# Mutating a minibinder against a bacterial flavin-nucleotide-binding protein

The target is a bacterial flavin-nucleotide-binding protein.

Target sequence: MTAHSEPGPGLAGESACPTRRSRIRRHPERDAIERAAPILSEGLVAHVGFVEDGQPFVIPLGYQFNPAEPDRLYLHGSTASRALQHVASGAPVSIAVTLADGLVYSRTAMYHSMNYRSVVLFGRGRRVTDPEMQLKVYRGMVSRYFPGRTAGRDYSEPTAEHLEATLLVEVRIEEWSAKQREGGPLGPTDADRGAGGTCGVVRL

Starting binder: HPLPHATLRLIGGKSIDLPEGKEASQIVGALEVVAVLNDYDYIEARVFRRSEPRDRPLIDMSGPLDDVASLVRQLLRSN

Predicted starting complex, target first:
């Protein structure tokens, strides 16, 4: 018997099945969270995917993410937004956040690439209605996008009327996937100093 | 001693003389350009932002002098 065949302990969804060997003592969700959280903390635009009446949609939105609460993020917009109403209904959503880090030039066409860090999340949303929680989230959002800005000093908090006109959605994340690429070109002649053409990396 | 084998022209009248096999550099504002001419009249160039760690160059590029110089100058003009 190999040690690989028993599942690890688990807080996470580890299992003995082939797709999940695992991992255990492992906590696959914790490992995915640890890879995803830095990307979500640095990112500025979430691409929110959902399906309504068979039609797929992808809507770009700003978001709030607190790495101390890594199983959720917040979206907001007008209460008239059909996209946010759909997410607030608890329908399944996917969310992608990508950082484009560099362009990778190769001496071979098919090996041109991009360096990036990307997260894809899956989860479900619900509306946040508690005014105290809403104010906390909005302060966090301003702070993340605009470091150093302080409520009361540099800007005014939302009024009750503003809060009623804005739909704040908490997305509870059920699954995380993070991927990245770094490094130089890997084309067949890219390591050959005497080969023709140019190769290398330009940081974005 | 050998004469310079190539000149990498930058911006603002600045350039780097590149004797074969020797790394040379030039500061252009907030940036530093580091380059070396290799055995095949190709250069390897890296561009660093001086306020950032040197393990994160803005450009790390190899190729013919004119092609690499064009990319370096484009970066220098945009920064």
């Amino acid at each position: 018997m190999t040690a690989h065949s028993e599942p690890g302990p688990g807080l996470a969804g580890e299992s003995a099945c082939p797709t999940r060997r695992s991992r255990i003592r492992r906590h696959p969700e914790r490992d995915a969270i640890e890879r995803a959280a830095p990307i979500l903390s640095e990112g500025l635009v979430a691409h929110v995917g959902f399906v309504e009446d068979g039609q797929p949609f992808v809507i770009p939105l700003g978001y709030q993410f607190n790495p101390a609460e890594p199983d959720r993020l917040y979206l907001h917009g007008s209460t008239a937004s059909r996209a946010l109403q759909h997410v607030a209904s608890g329908a399944p959503v996917s969310i992608a956040v990508t950082l484009a880090d560099g362009l990778v030039y190769s001496r071979t066409a098919m090996y041109h690439s991009m360096n990036y860090r990307s997260v894809v999340l899956f989860g479900r949303g619900r509306r946040v209605t508690d005014p105290e929680m809403q104010l906390k989230v909005y302060r966090g959002m301003v702070s993340r996008y605009f470091p150093g800005r302080t409520a009361g000093r540099d800007y005014s908090e939302p009024t009750a009327e503003h809060l009623e006109a804005t739909l704040l959605v908490e997305v509870r994340i059920e699954e995380w996937s993070a991927k990245q690429r770094e490094g130089g070109p890997l084309g067949p002649t890219d390591a050959d100093r005497g080969a023709g053409g140019t190769c290398g990396v330009v940081r974005l | 001693h050998p004469l310079p084998h190539a000149t990498l022209r930058l911006i603002g009248g600045k350039s780097i003389d590149l004797p074969e096999g020797k790394e040379a550099s030039q500061i252009v504002g907030a940036l530093e350009v580091v380059a070396v001419l290799n055995d095949y009249d190709y250069i390897e160039a890296r561009v660093f932002r001086r306020s950032e760690p040197r393990d994160r160059p803005l450009i790390d590029m190899s190729g013919p002098l004119d092609d690499v110089a064009s990319l370096v100058r484009q970066l220098l003009r945009s920064n």

All structures and binding outcomes here are computer predictions, not measurements.

## Y40N

With Y40N, the binder is predicted to grip the target about as well as the starting design, which remains the baseline. The mutation trades an aromatic ring in a binder loop for a small polar amide. Neither version can be placed reliably on the target, so the tie says little about whether the ring matters.

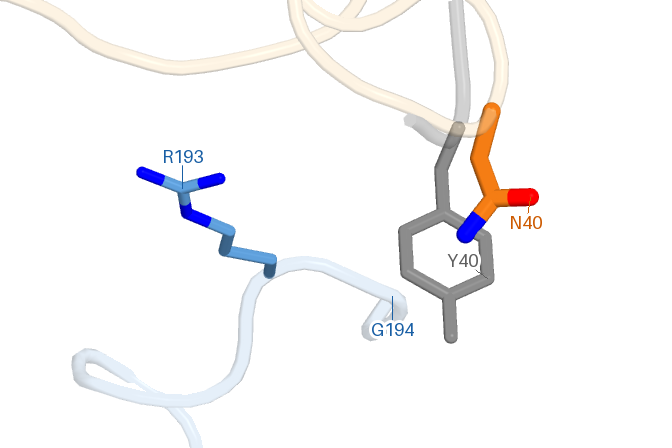
Y40N, with the old side chain in gray, the new one in orange, and target residues R193 and G194 in blue. These views use one predicted model apiece and draw its polar contacts as dashes; the description keeps to bonds found in a majority of the models.

## D39E

The D39E variant shows better predicted binding and becomes the baseline. This binder loop residue keeps its negative charge and gains one methylene of reach. The starting design has no dependable binding mode to compare against, and E39 makes no consistent contact with the target in this design, so the contacts don't explain the gain.

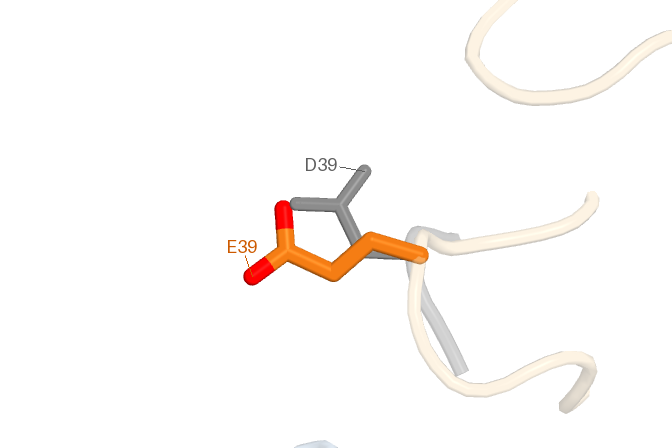
D39E, with no target residue near enough to be drawn.

## G63T

Introduce G63T and what you get is a steep decline in predicted binding, so the glycine stays. In the baseline, G63 sits in binder strand 6 and just grazes target G197 and T198. With threonine, the binder no longer finds a reliable position. Glycine has no side chain, and a likely reading is that this spot has no room for a branched one.

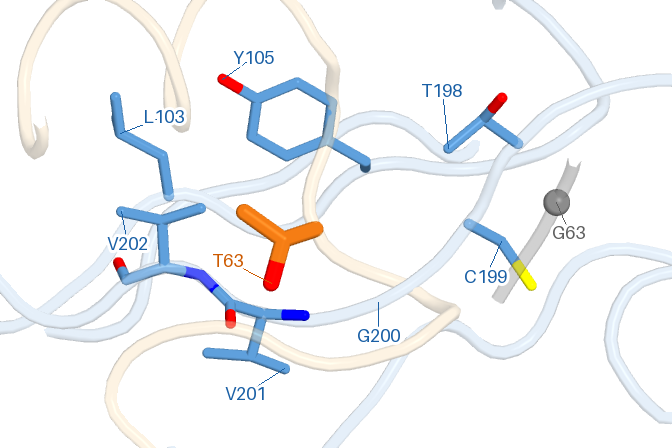
G63T laid onto the earlier design's pose, with target L103, Y105 and T198 through V202.

## L3R

The L3R variant: no predicted gain, no predicted loss. Position 3 is in a loop near the binder's N-terminus, where neither leucine nor arginine keeps in touch with the target. That probably explains why a switch from hydrophobic to charged passes unnoticed. The baseline keeps L3.

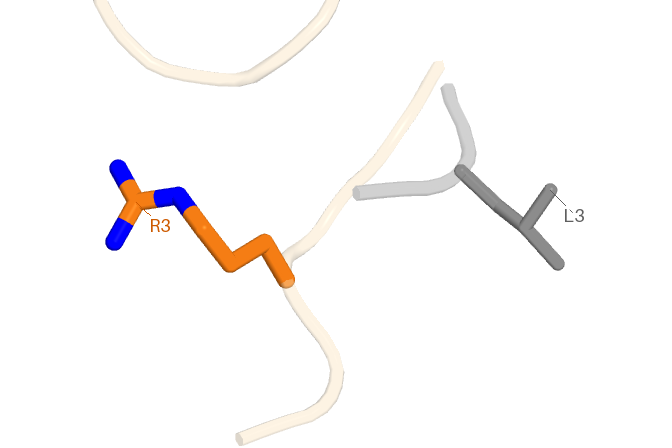
L3R, with the old binder laid onto the new pose and no target residue close enough to show.

## I59Y

Carrying I59Y, the modelled complex appears far less stable than the baseline. Binder I59, in strand 6, rests against target V202, a good match between two aliphatic side chains. The tyrosine design has no well-defined binding mode, which suggests that a long, rigid ring with a polar tip fits poorly against this valine.

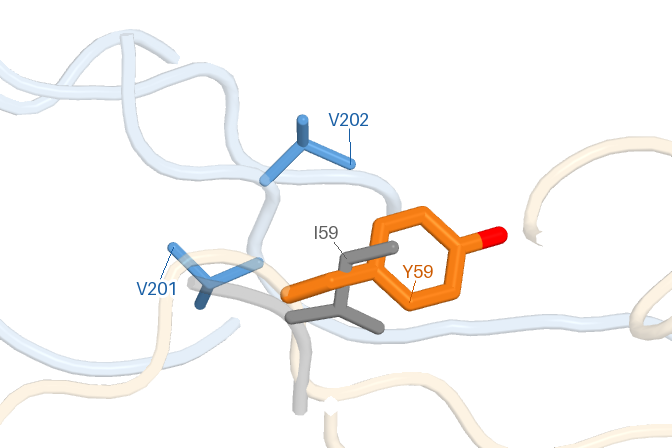
I59Y beside target V201 and V202.

## E44L

Try E44L, and binding to the target drops sharply, per the model. E44, in binder strand 5, forms a salt bridge with R193 in a target loop. Leucine has no charge to offer the arginine, and the binder's placement becomes uncertain. The ion pair looks like an important anchor, so E44 stays.

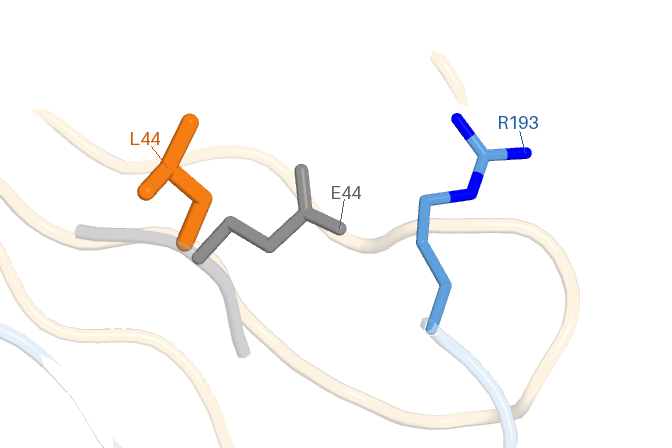
E44L beside target R193.

## Y40N again

With Y40N, now made on top of D39E, the binder is predicted to grip the target worse. In this baseline, binder Y40 lies against target R193 and G194, while the asparagine design has no dependable position. A flat ring can cover an arginine side chain and the exposed backbone of a glycine, which a short amide does less well. The earlier tie may simply reflect a starting design with no settled interface to lose.

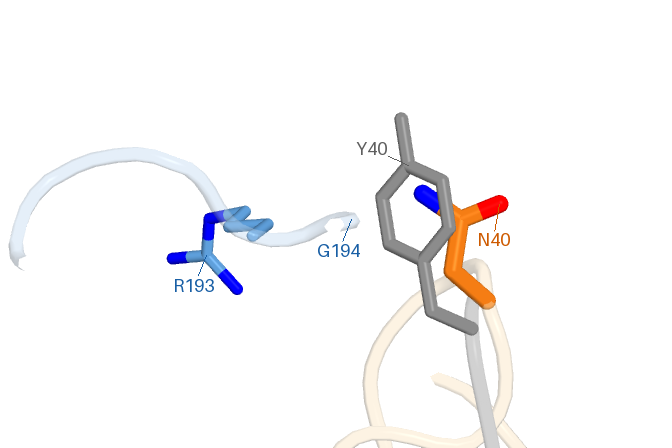
Y40N with target loop residues R193 and G194.

## Y40M

The Y40M variant shows poorer predicted binding. Methionine is longer and more hydrophobic than asparagine, yet it too leaves the binder without a reliable placement, where tyrosine had packed against target R193 and G194. Taken together, the two substitutions suggest that the ring's broad shape matters and that hydrophobicity alone is not enough. Y40 is kept.

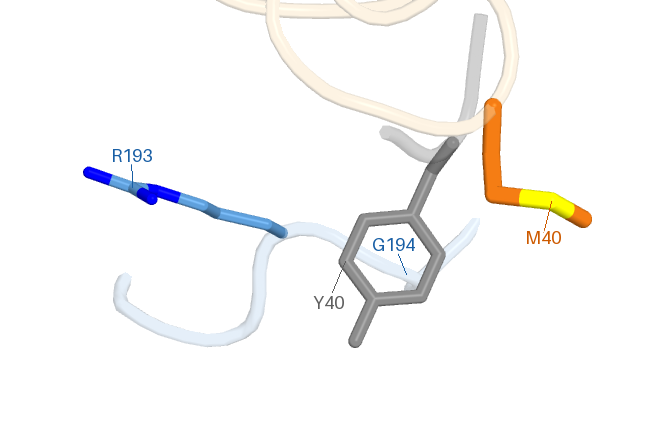
Y40M next to target R193 and G194.

## M61W

Introduce M61W and the result is a large decline in computed binding. Binder M61, in strand 6, nestles against target Y105 and the strand running from C199 to V202. Methionine can bend to follow such a surface. Tryptophan is bulkier and stiffer, and since that design yields no convincing complex, it probably cannot fit the same space.

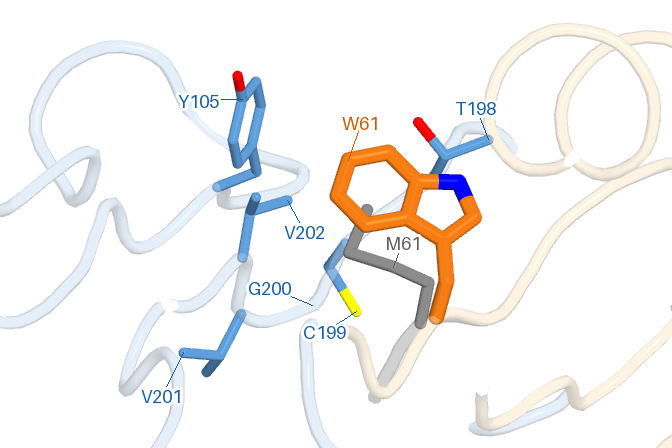
M61W among target Y105 and T198 through V202.

## L58H

The L58H variant is one to drop: it is predicted to bind far worse. L58, in binder strand 6, makes a backbone-to-backbone hydrogen bond with target R203 and also packs against that residue. With histidine, the binding mode is unresolved. Histidine could in principle make the same backbone bond, so the likelier cause is the side chain, with a polar ring supporting the strand pairing less well than leucine.

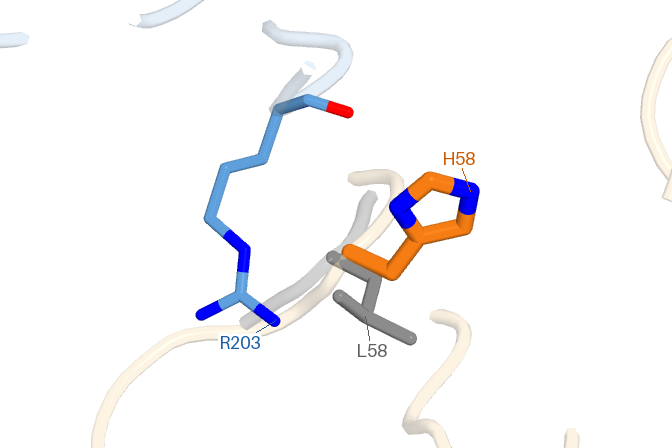
L58H next to target R203.

## G63Q

Carrying G63Q, the complex appears much less stable than the baseline in the prediction. The glycine's light contact with target G197 and T198 gives way to a binder that cannot be placed with any certainty. Flexible glutamine and branched threonine both fare badly, so branching alone is unlikely to be the problem. The position may need glycine's small size, its backbone freedom, or both.

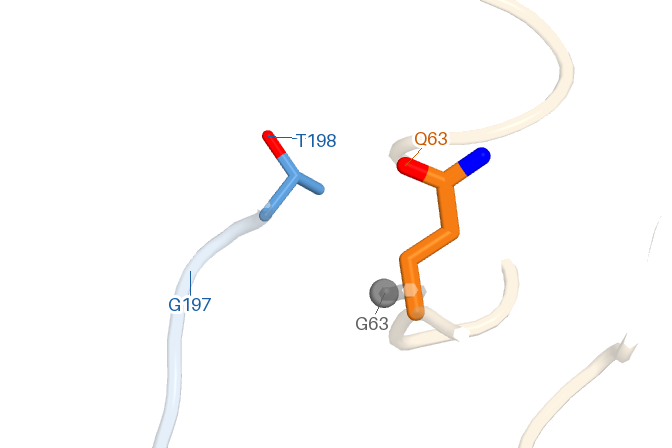
G63Q beside target G197 and T198.

## Y42W

Try Y42W, and modelled binding falls a long way. Y42, in binder strand 5, sits against target G194 and A195 and hydrogen bonds to the A195 backbone. The tryptophan design has no trustworthy placement. Its wider double ring may crowd this target loop, though it also removes the tyrosine hydroxyl, and this design alone cannot separate the two effects. The baseline still carries only D39E.

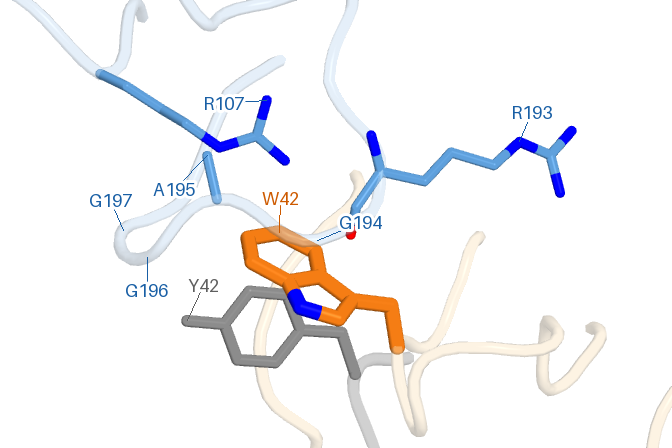
Y42W with target R107 and R193 through G197.

## L75V

With L75V, the binder is predicted to grip the target better, and the mutation joins D39E in the baseline. L75, in binder helix 1, has no persistent target contact, whereas V75 just brushes target V202. Elsewhere, binder M61 loses its packing against target V201, and binder D67 loses a hydrogen bond to target T198.

Those changes don't readily account for an improvement. The smaller side chain might let the helix settle differently against the target, but that is a guess.

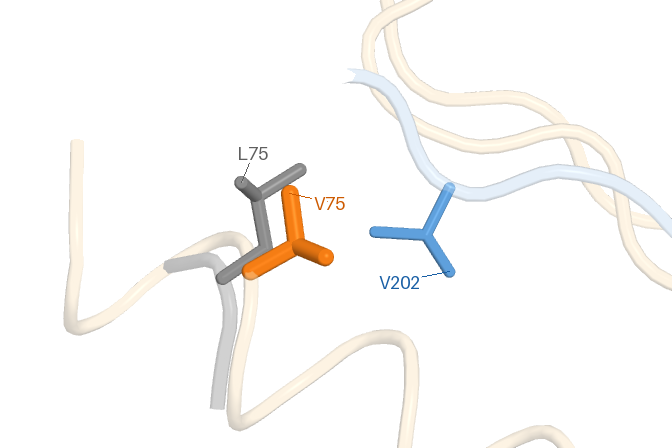
L75V near target V202.

## S62I

The S62I variant shows essentially unchanged predicted binding, so S62 stays. Both residues at this position in binder strand 6 make a main-chain hydrogen bond with the backbone of target C199. Isoleucine adds packing against target R193 and C199, and the binder regains the M61 and D67 contacts lost with L75V. None of this brings a benefit, which suggests that the backbone pairing is what counts here.

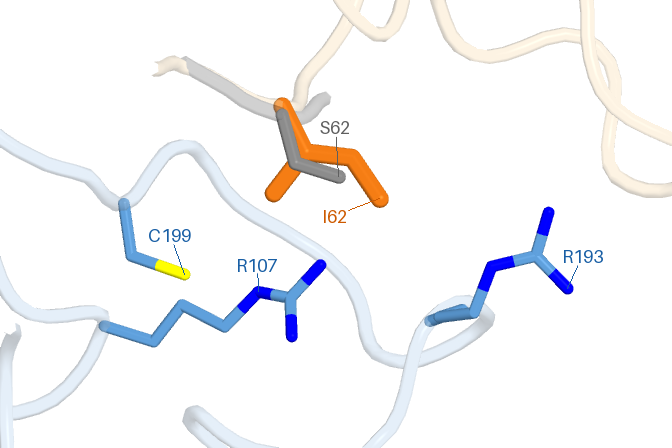
S62I with target R107, R193 and C199.

## Y42K

Introduce Y42K and you get an improvement in predicted binding, so the baseline now carries D39E, L75V and Y42K. Binder K42 still lies against target G194 but gives up the tyrosine's packing and hydrogen bond with target A195.

That bond therefore looks dispensable, making bulk the more plausible problem with tryptophan. A slim, flexible chain may suit this target loop better than either ring, although the contacts alone don't explain the gain. Lysine forms no salt bridge with the target, whose nearby R107 and R193 are also positive.

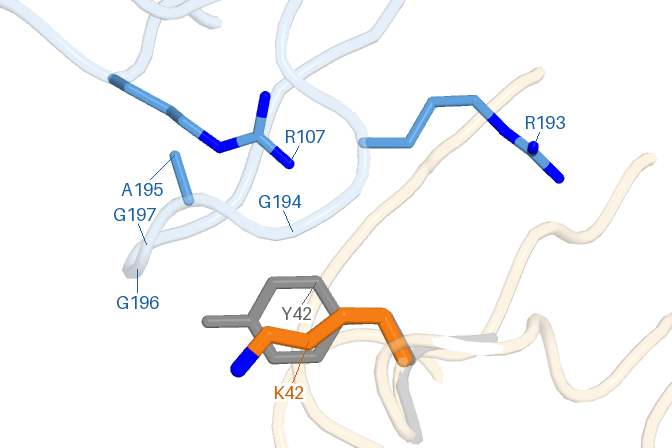
Y42K with target R107 and the loop from R193 to G197.

## S62I again

The S62I variant, this time alongside K42, comes out with no gain and no loss in the prediction. As before, isoleucine keeps the backbone bond to target C199 and adds packing against R193 and C199. Binder M61 again picks up target V201, and binder D67 its hydrogen bond to target T198. In both backgrounds, extra contacts fail to raise predicted binding, and the serine is retained.

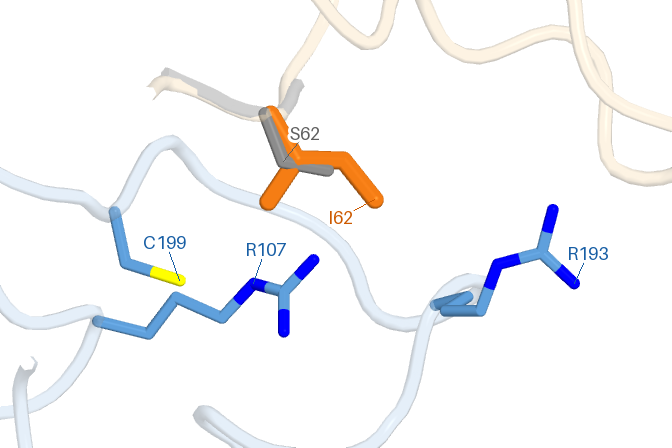
S62I beside target R107, R193 and C199.

## I59L

Carrying I59L, the modelled complex appears about as stable as the baseline, which keeps I59. Leucine in this strand 6 position meets target V202 just as isoleucine does. Set beside the heavy loss with tyrosine, this suggests that the binder needs a medium-sized aliphatic side chain here and that the branch point matters little.

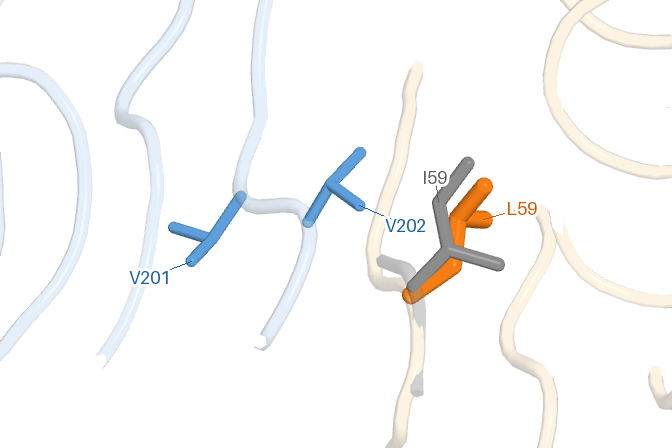
I59L beside target V201 and V202.

## The resulting design

The best design combines D39E, Y42K and L75V. It is predicted to bind far better than the start, with a confidently modelled interface.

Final binder: HPLPHATLRLIGGKSIDLPEGKEASQIVGALEVVAVLNEYDKIEARVFRRSEPRDRPLIDMSGPLDDVASLVRQVLRSN

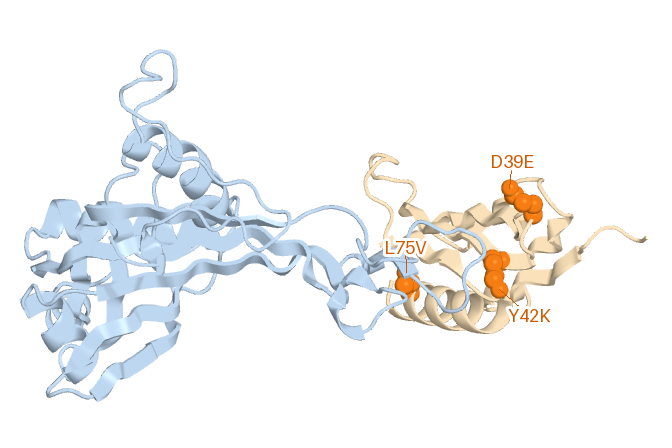
The whole final complex, with the target in pale blue, the binder in pale orange, and the side chains changed by D39E, Y42K and L75V as orange spheres.

## What this target wants from a binder

The predictions favor a binder strand that pairs with the target strand from C199 to R203. Binder L58, D60 and S62 make backbone hydrogen bonds with target R203, V201 and C199, respectively. Along this strand, the preferred side chains are leucine at 58, isoleucine or leucine at 59 against target V202, and a flexible methionine at 61 against target Y105, C199 and G200. Position 62 accepts serine or isoleucine, while 63 is best left as glycine. From the binder helix, D67 rests on target T198 and L71 on target Y105, though neither is varied here, and valine is favored over leucine at 75.

They also favor a hold on the target loop around R193 and G194. That means an acid at binder position 44 for the salt bridge to R193, a tyrosine at 40 across R193 and G194, and lysine in preference to an aromatic at 42. In the final complex, binder N38 hydrogen bonds to the R193 backbone, and binder E39 forms a salt bridge with R193 that is not evident when D39E is first made. At the other end of the site, binder E52 pairs with target R203 and binder R56 makes a backbone hydrogen bond to it. Binder R49 and R56 also put positive charge close to that arginine, with an untested effect.

The changes to avoid, on these predictions, are tyrosine at binder position 59, tryptophan at 42 or 61, histidine at 58, a larger residue at 63, and loss of the acid at 44 or the ring at 40. Side chains that fit the available space appear to matter more against this target than added contacts.